Scientist: The target is the nucleotidyltransferase domain protein from Lentisphaerae bacterium ADurb.BinA184.

Target sequence: MSQMLNERDIQEIVRRIVEVADPERIILFGSYANGTATEDSDVDLLVVTEALVGPREETVRVRRALDPFRVGFDLILCSTEDFEVRRQAKWHIVYEADKTGRLLYDRRGIQPTGAQRVA

Starting binder: GPNVYVDPESAARMLRRAGFTDEHIRALARMLGYNPDDEEDRAEVRQLLAQYFPEGRREILRELR

The two are predicted to dock like this:
């Protein structure tokens, strides 16, 4: 298809990240999330893990898992604890990802798709 | 280490695309109390700067000219 990622690509990206990092959440943000992406756009991903012990090593593992894709990735990793703190910090990239991004994966739950379930 | 971690390769690309040069990073290091001649301190400055919202980065760049 085009040089831009499609939904099948996004689902495969999620699968690969889950396999190597076992995250709590994956959030897509930036141009791909707001519909302004072009062929030259990087894919901005926030990967939230319960603990972030070796962030450098984890980033390498994630980057290697994504090698087959022909796009650049901007990878940001954070712990669940810092996600909760930083999602309230105006001007922080985590705040941006949380408020304007697209939730791709949530370990606990189902993606919202049109108010399917009422508690 | 930091509890939010921007991949160093990603941080470098993001900042270069936004127009930040090595001299800008060194200037920011001095302003923030880091050693501008130390690679690890410059990397920390890149980490902090890459975590800003994009418009904030552009404003900072204007102030550094």

All structures and binding effects here come from prediction, not laboratory measurement.

If we introduce p.Asp7Ile + p.Arg17Asn, should we expect the binder to improve?

Colleague: No, expect a steep decline. The binder's Asp7 and Arg17 form salt bridges with the target's Arg63 and Asp42, respectively. The variant cannot be placed reliably, plausibly because both charges disappear.

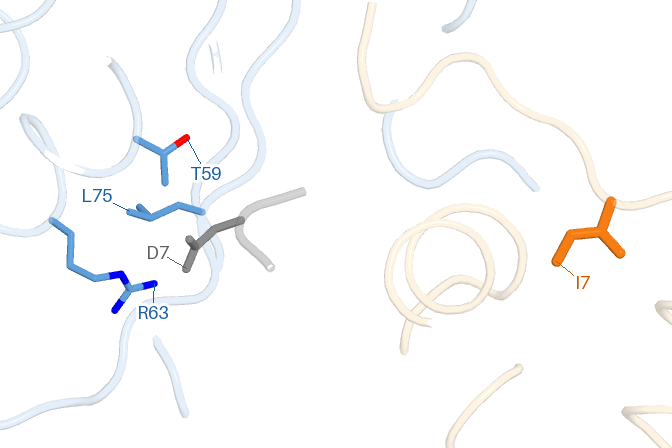
p.Asp7Ile overlaid on the earlier pose near Thr59, Arg63 and Leu75, with the old side chain gray, the new orange and target residues blue. Throughout, dashed lines are the polar contacts of just the one model drawn; a bond that most other predictions lack is treated as absent in the text.

Scientist: Does p.Ser10Asp improve predicted binding?

Colleague: No, it is a regression, with an uncertain pose. Ser10, in the binder's first helix, hydrogen-bonds to the target's Arg63 and the backbone of Phe73 and Leu75. Aspartate may be too large there, or repelled by the target's Asp74.

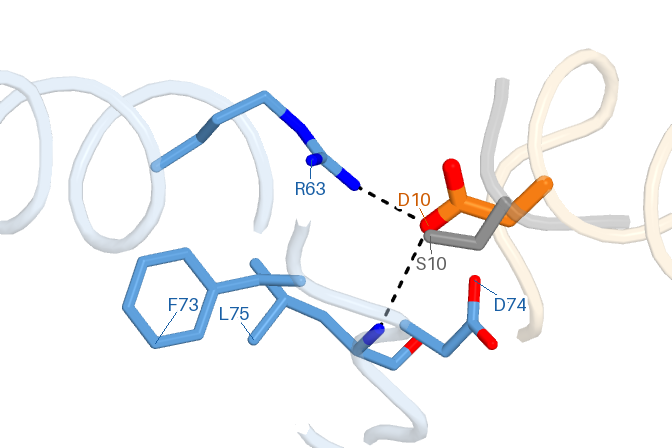
p.Ser10Asp near target Arg63, Phe73, Asp74 and Leu75.

Scientist: Is p.Arg17Tyr + p.Gln51Asn likely to hurt?

Colleague: Yes, it likely does, and no dependable pose emerges. Tyrosine cannot keep the salt bridge to target Asp42. Gln51, in the binder's third helix, hydrogen-bonds to target His92, which the shorter asparagine might not reach.

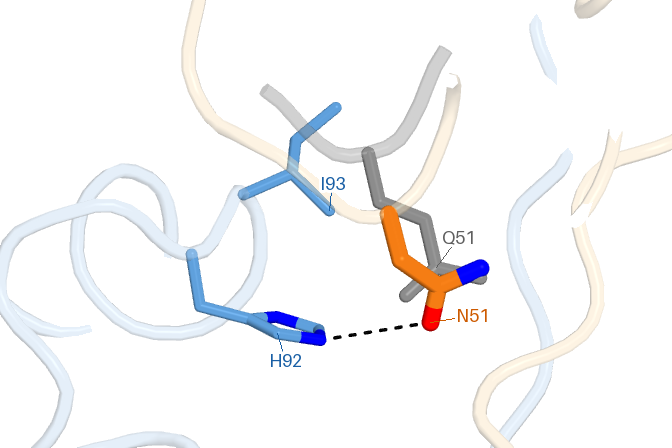
p.Gln51Asn near target His92 and Ile93.

Scientist: True or false: p.Phe53Ser costs binding.

Colleague: False; it gains predicted binding and becomes the baseline. This binder loop position keeps its packing and backbone hydrogen bond with target Trp91, while serine adds a bond to that residue's backbone. Binder Pro54 also now touches target Glu96. A small hydroxyl seems more useful here than a ring.

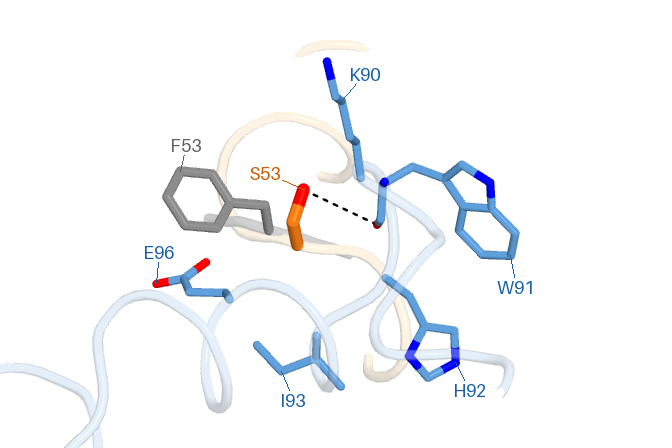
p.Phe53Ser near target Trp91, His92 and Glu96.

Scientist: Should p.Tyr5Thr + p.Gln51Ala count as a gain?

Colleague: No, it loses predicted binding. Tyr5, in the binder's opening loop, lies against the target's Pro55, Arg56 and Thr59; threonine reaches only Pro55. Ala51 gives up target His92. Both backbone hydrogen bonds survive, suggesting that side-chain contacts matter at one or both positions.

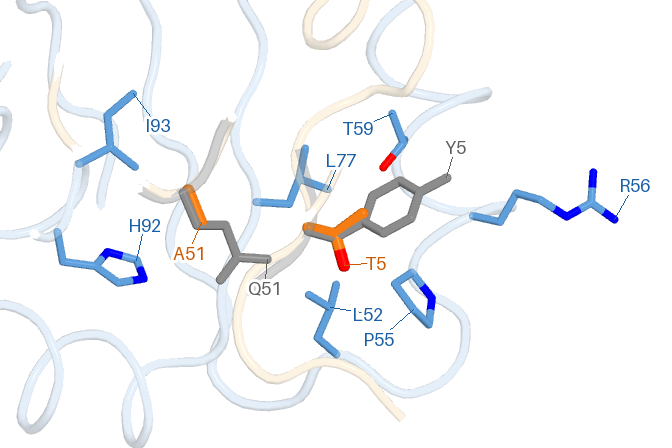
p.Tyr5Thr + p.Gln51Ala near target Pro55, Arg56, Thr59 and His92.

Scientist: Is p.Asn3Leu + p.Arg17Lys an upgrade?

Colleague: No, more of a predicted sidegrade, so the baseline stays. Leucine touches target Asp82 as asparagine does. Arg17 bridges the target's Asp42 and Asp74 in this baseline; lysine keeps only Asp42, but retaining the positive charge may suffice.

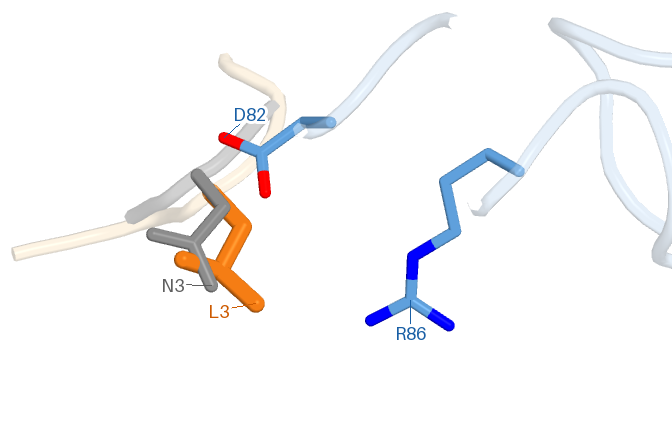
p.Asn3Leu near target Asp82 and Arg86.

Scientist: With p.Ser10Arg + p.Tyr52Lys, should we expect improvement?

Colleague: No, expect a large decline, with no trustworthy pose. Arginine probably crowds serine's niche and brings a like charge to target Arg63. The binder also loses the Tyr52 ring that rests on target Trp91, so the blame cannot be apportioned.

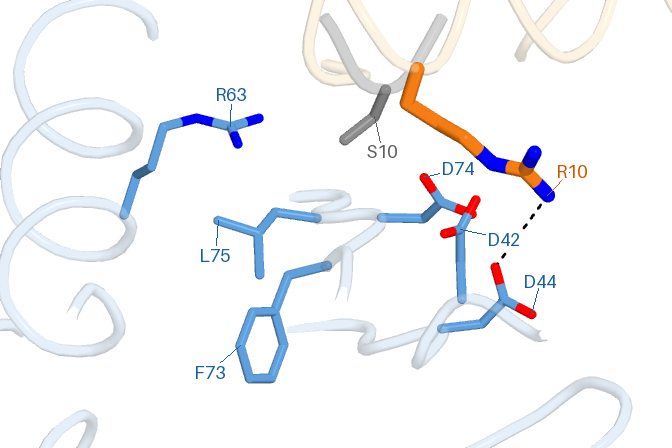
p.Ser10Arg near target Arg63, Phe73, Asp74 and Leu75.

Scientist: Does p.Asn3Glu + p.Pro54Ser represent an improvement?

Colleague: Yes, a predicted improvement, and both replacements join the baseline. Glu3 trades packing on target Asp82 for a backbone hydrogen bond with target Ser79. Ser54, in the binder's fourth helix, hydrogen-bonds to target Glu96 through both hydroxyl and backbone, which proline cannot do. That is an appealing explanation, though neither replacement is seen alone.

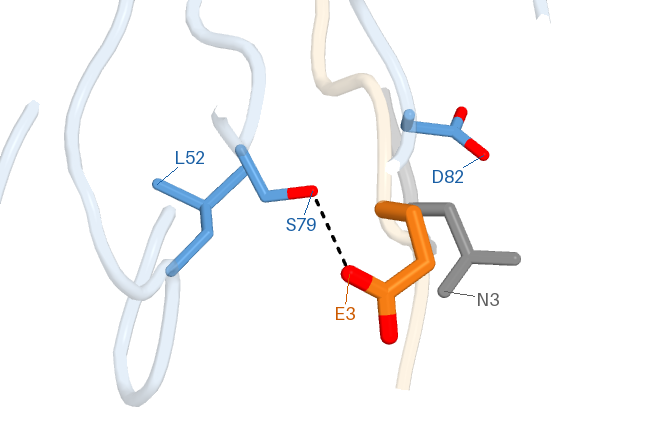
p.Asn3Glu near target Ser79 and Asp82.

Scientist: Is p.His24Gln likely to weaken the interaction?

Colleague: No, it probably stays the same, as does the baseline. Neither side chain at this position in the binder's second helix makes lasting contact with the target.

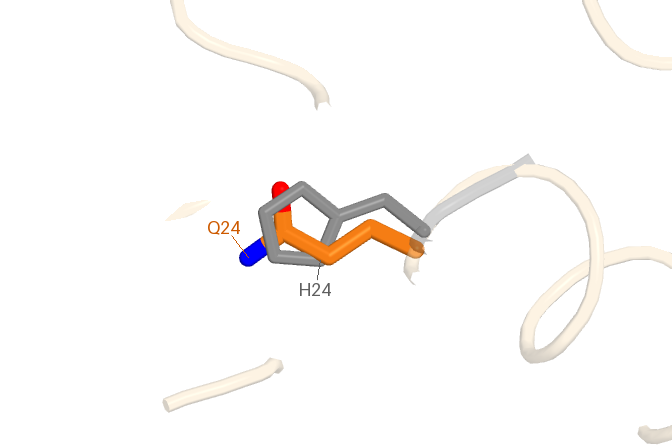
p.His24Gln, with no target residue close enough to draw.

Scientist: True or false: p.Val4Met + p.Ser10Trp sacrifices binding.

Colleague: True, much predicted binding is lost. Met4 keeps valine's contacts with the target's Cys78, His92 and Val94, exchanging Asp82 for Ile76. Trp10 leans on the target's Phe73 and Asp74 but loses all of serine's hydrogen bonds, and binder Arg13 loses its bond to the Phe73 backbone. Tryptophan's bulk is the likelier culprit.

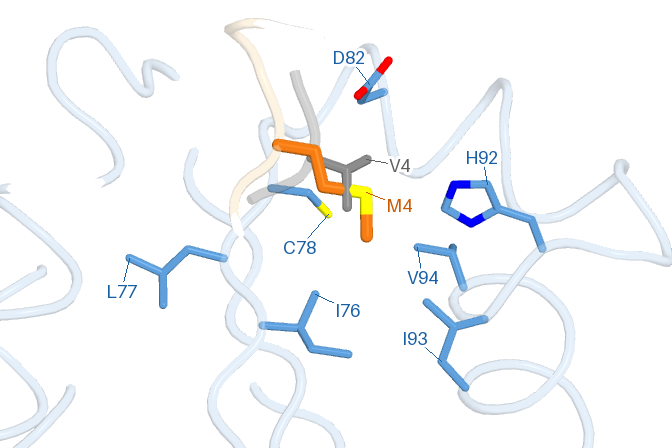
p.Val4Met near target Ile76, Cys78, His92 and Val94.

Scientist: Should p.Gly56Phe be considered a gain-of-binding variant?

Colleague: No, predicted binding is neutral, and the replacement is not kept. Glycine, in the binder's fourth helix, only grazes target Trp91, while phenylalanine covers it and neighboring Lys90. Binder Ser53 loses touch with target Glu96, perhaps offsetting that.

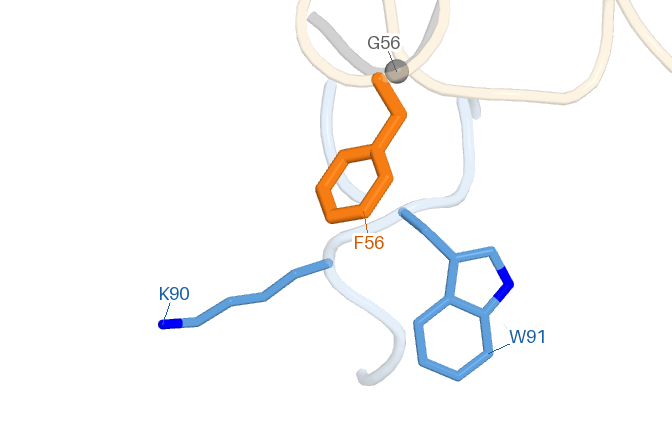
p.Gly56Phe near target Lys90 and Trp91.

Scientist: Is p.Tyr5Asp + p.Glu55Arg an upgrade?

Colleague: No, a predicted downgrade. Asp5 gains a salt bridge to target Arg56 and a hydrogen bond to target Thr59, and the binder's Arg55 touches target Trp91 as glutamate does. However, binder Val4 loses the target's Asp82 and Val94. The new polar contacts may not compensate for the missing ring, or the charge reversal at 55 may hurt.

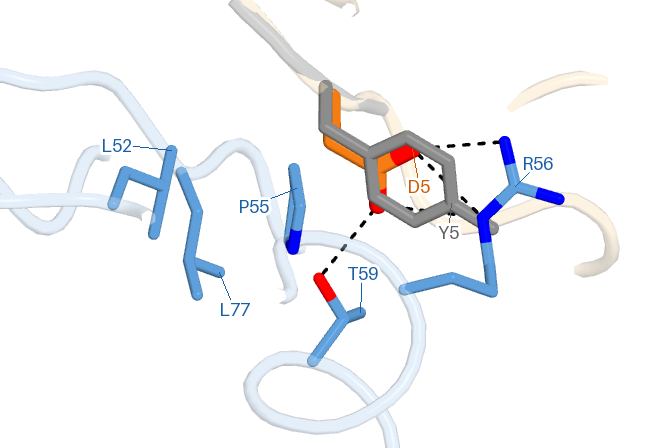
p.Tyr5Asp near target Pro55, Arg56, Thr59 and Leu77.

Scientist: If we introduce p.Glu9Gly, should we expect better binding?

Colleague: No, expect no meaningful change; the baseline stands. The binder's first helix loses a salt bridge to target Arg63, which may be dispensable because binder Asp7 pairs with the same arginine.

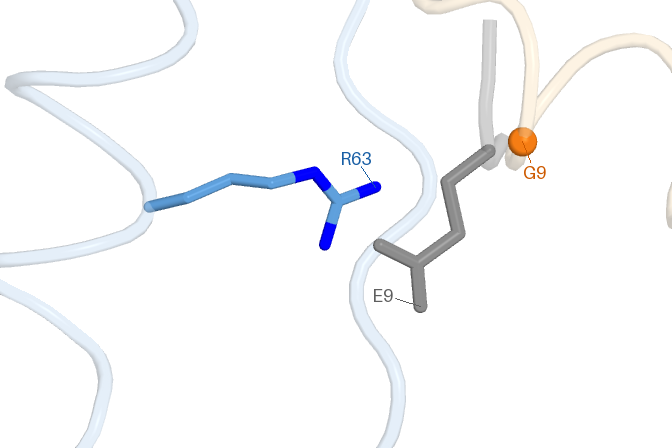
p.Glu9Gly near target Arg63.

Scientist: Does p.Arg17Gln + p.Gln51His improve on the baseline?

Colleague: No, it is a predicted regression. Gln17 offers a hydrogen bond to target Asp42 in place of salt bridges to Asp42 and Asp74. His51 touches target His92 without glutamine's hydrogen bond. Either loss could be responsible.

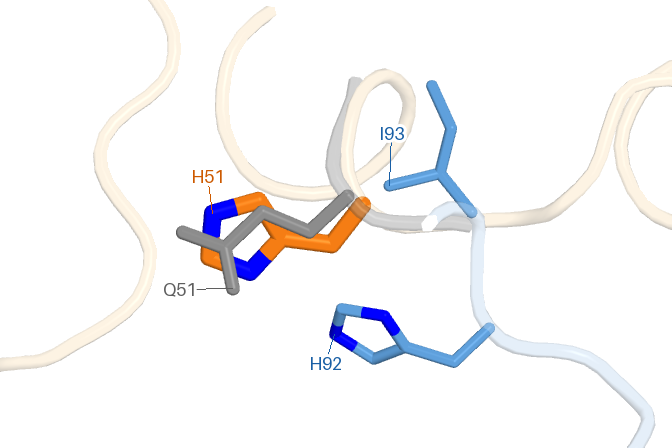
p.Gln51His near target His92 and Ile93.

Scientist: Is p.Pro8Ala likely to hurt?

Colleague: No, it should actually help, and it enters the baseline. Neither residue steadily touches the target. Binder Arg17 gains a salt bridge to target Asp44 and binder Arg13 meets target Gly72, while the binder's Glu3 and Asp7 lose backbone hydrogen bonds. Alanine may let the first helix settle differently, but the contacts alone don't explain the gain.

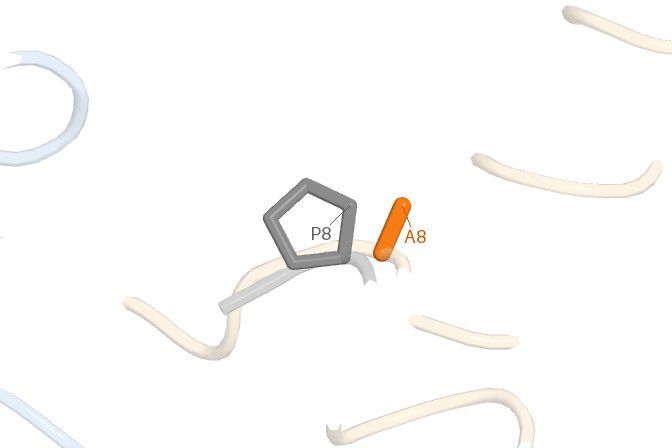
p.Pro8Ala, with no target residue near enough to show.

Scientist: True or false: p.Tyr5Met + p.Asp7Tyr gives up binding.

Colleague: True, and the predicted loss is large. Met5 keeps the target's Pro55 but loses Arg56 and Thr59. Tyr7 gains packing and a backbone bond with target Leu75 but forfeits the Arg63 salt bridge, and binder Ser10 also releases Arg63. Weakening the hold on that arginine plausibly contributes.

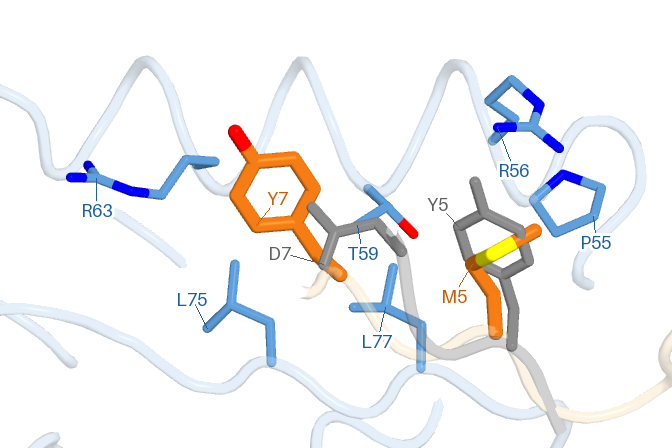
p.Tyr5Met + p.Asp7Tyr near target Pro55, Arg56, Thr59, Arg63 and Leu75.

Scientist: Which design comes out best across the rounds?

Colleague: The one carrying p.Asn3Glu + p.Pro8Ala + p.Phe53Ser + p.Pro54Ser. It is predicted to bind far better than the starting binder, with a confidently modelled interface.

Final sequence: GPEVYVDAESAARMLRRAGFTDEHIRALARMLGYNPDDEEDRAEVRQLLAQYSSEGRREILRELR

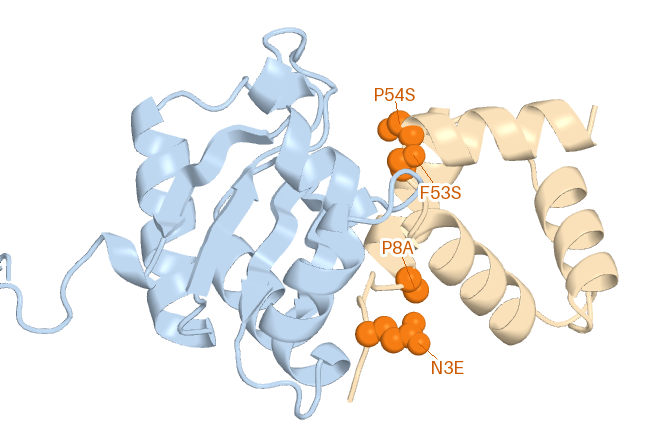
The final complex, with the target pale blue, the binder pale orange and side chains that differ from the start as orange spheres.

Scientist: What does this target want from a binder?

Colleague: The predictions favor an opening loop laid along the target's strand around Leu77, with binder Val4 against Cys78, His92 and Val94, and a ring at binder position 5 against Pro55, Arg56 and Thr59. They favor an acid at 7 for target Arg63, a small neutral hydroxyl at 10, and positive side chains at 13 and 17 for the target's cluster of Asp42, Asp44 and Asp74. Alanine does better than proline at 8.

At the second patch, they favor keeping binder Gln51 beside target His92 and Ile93, with small hydrogen-bond donors at 53 and 54 for the target's Trp91 backbone and Glu96.

Avoid bulk or charge at 10, neutral residues at 7 or 17, and removing the ring at 5, though most of that evidence comes from paired replacements. Binder positions 9, 24 and 56 appear tolerant, and an extra contact need not bring better predicted binding.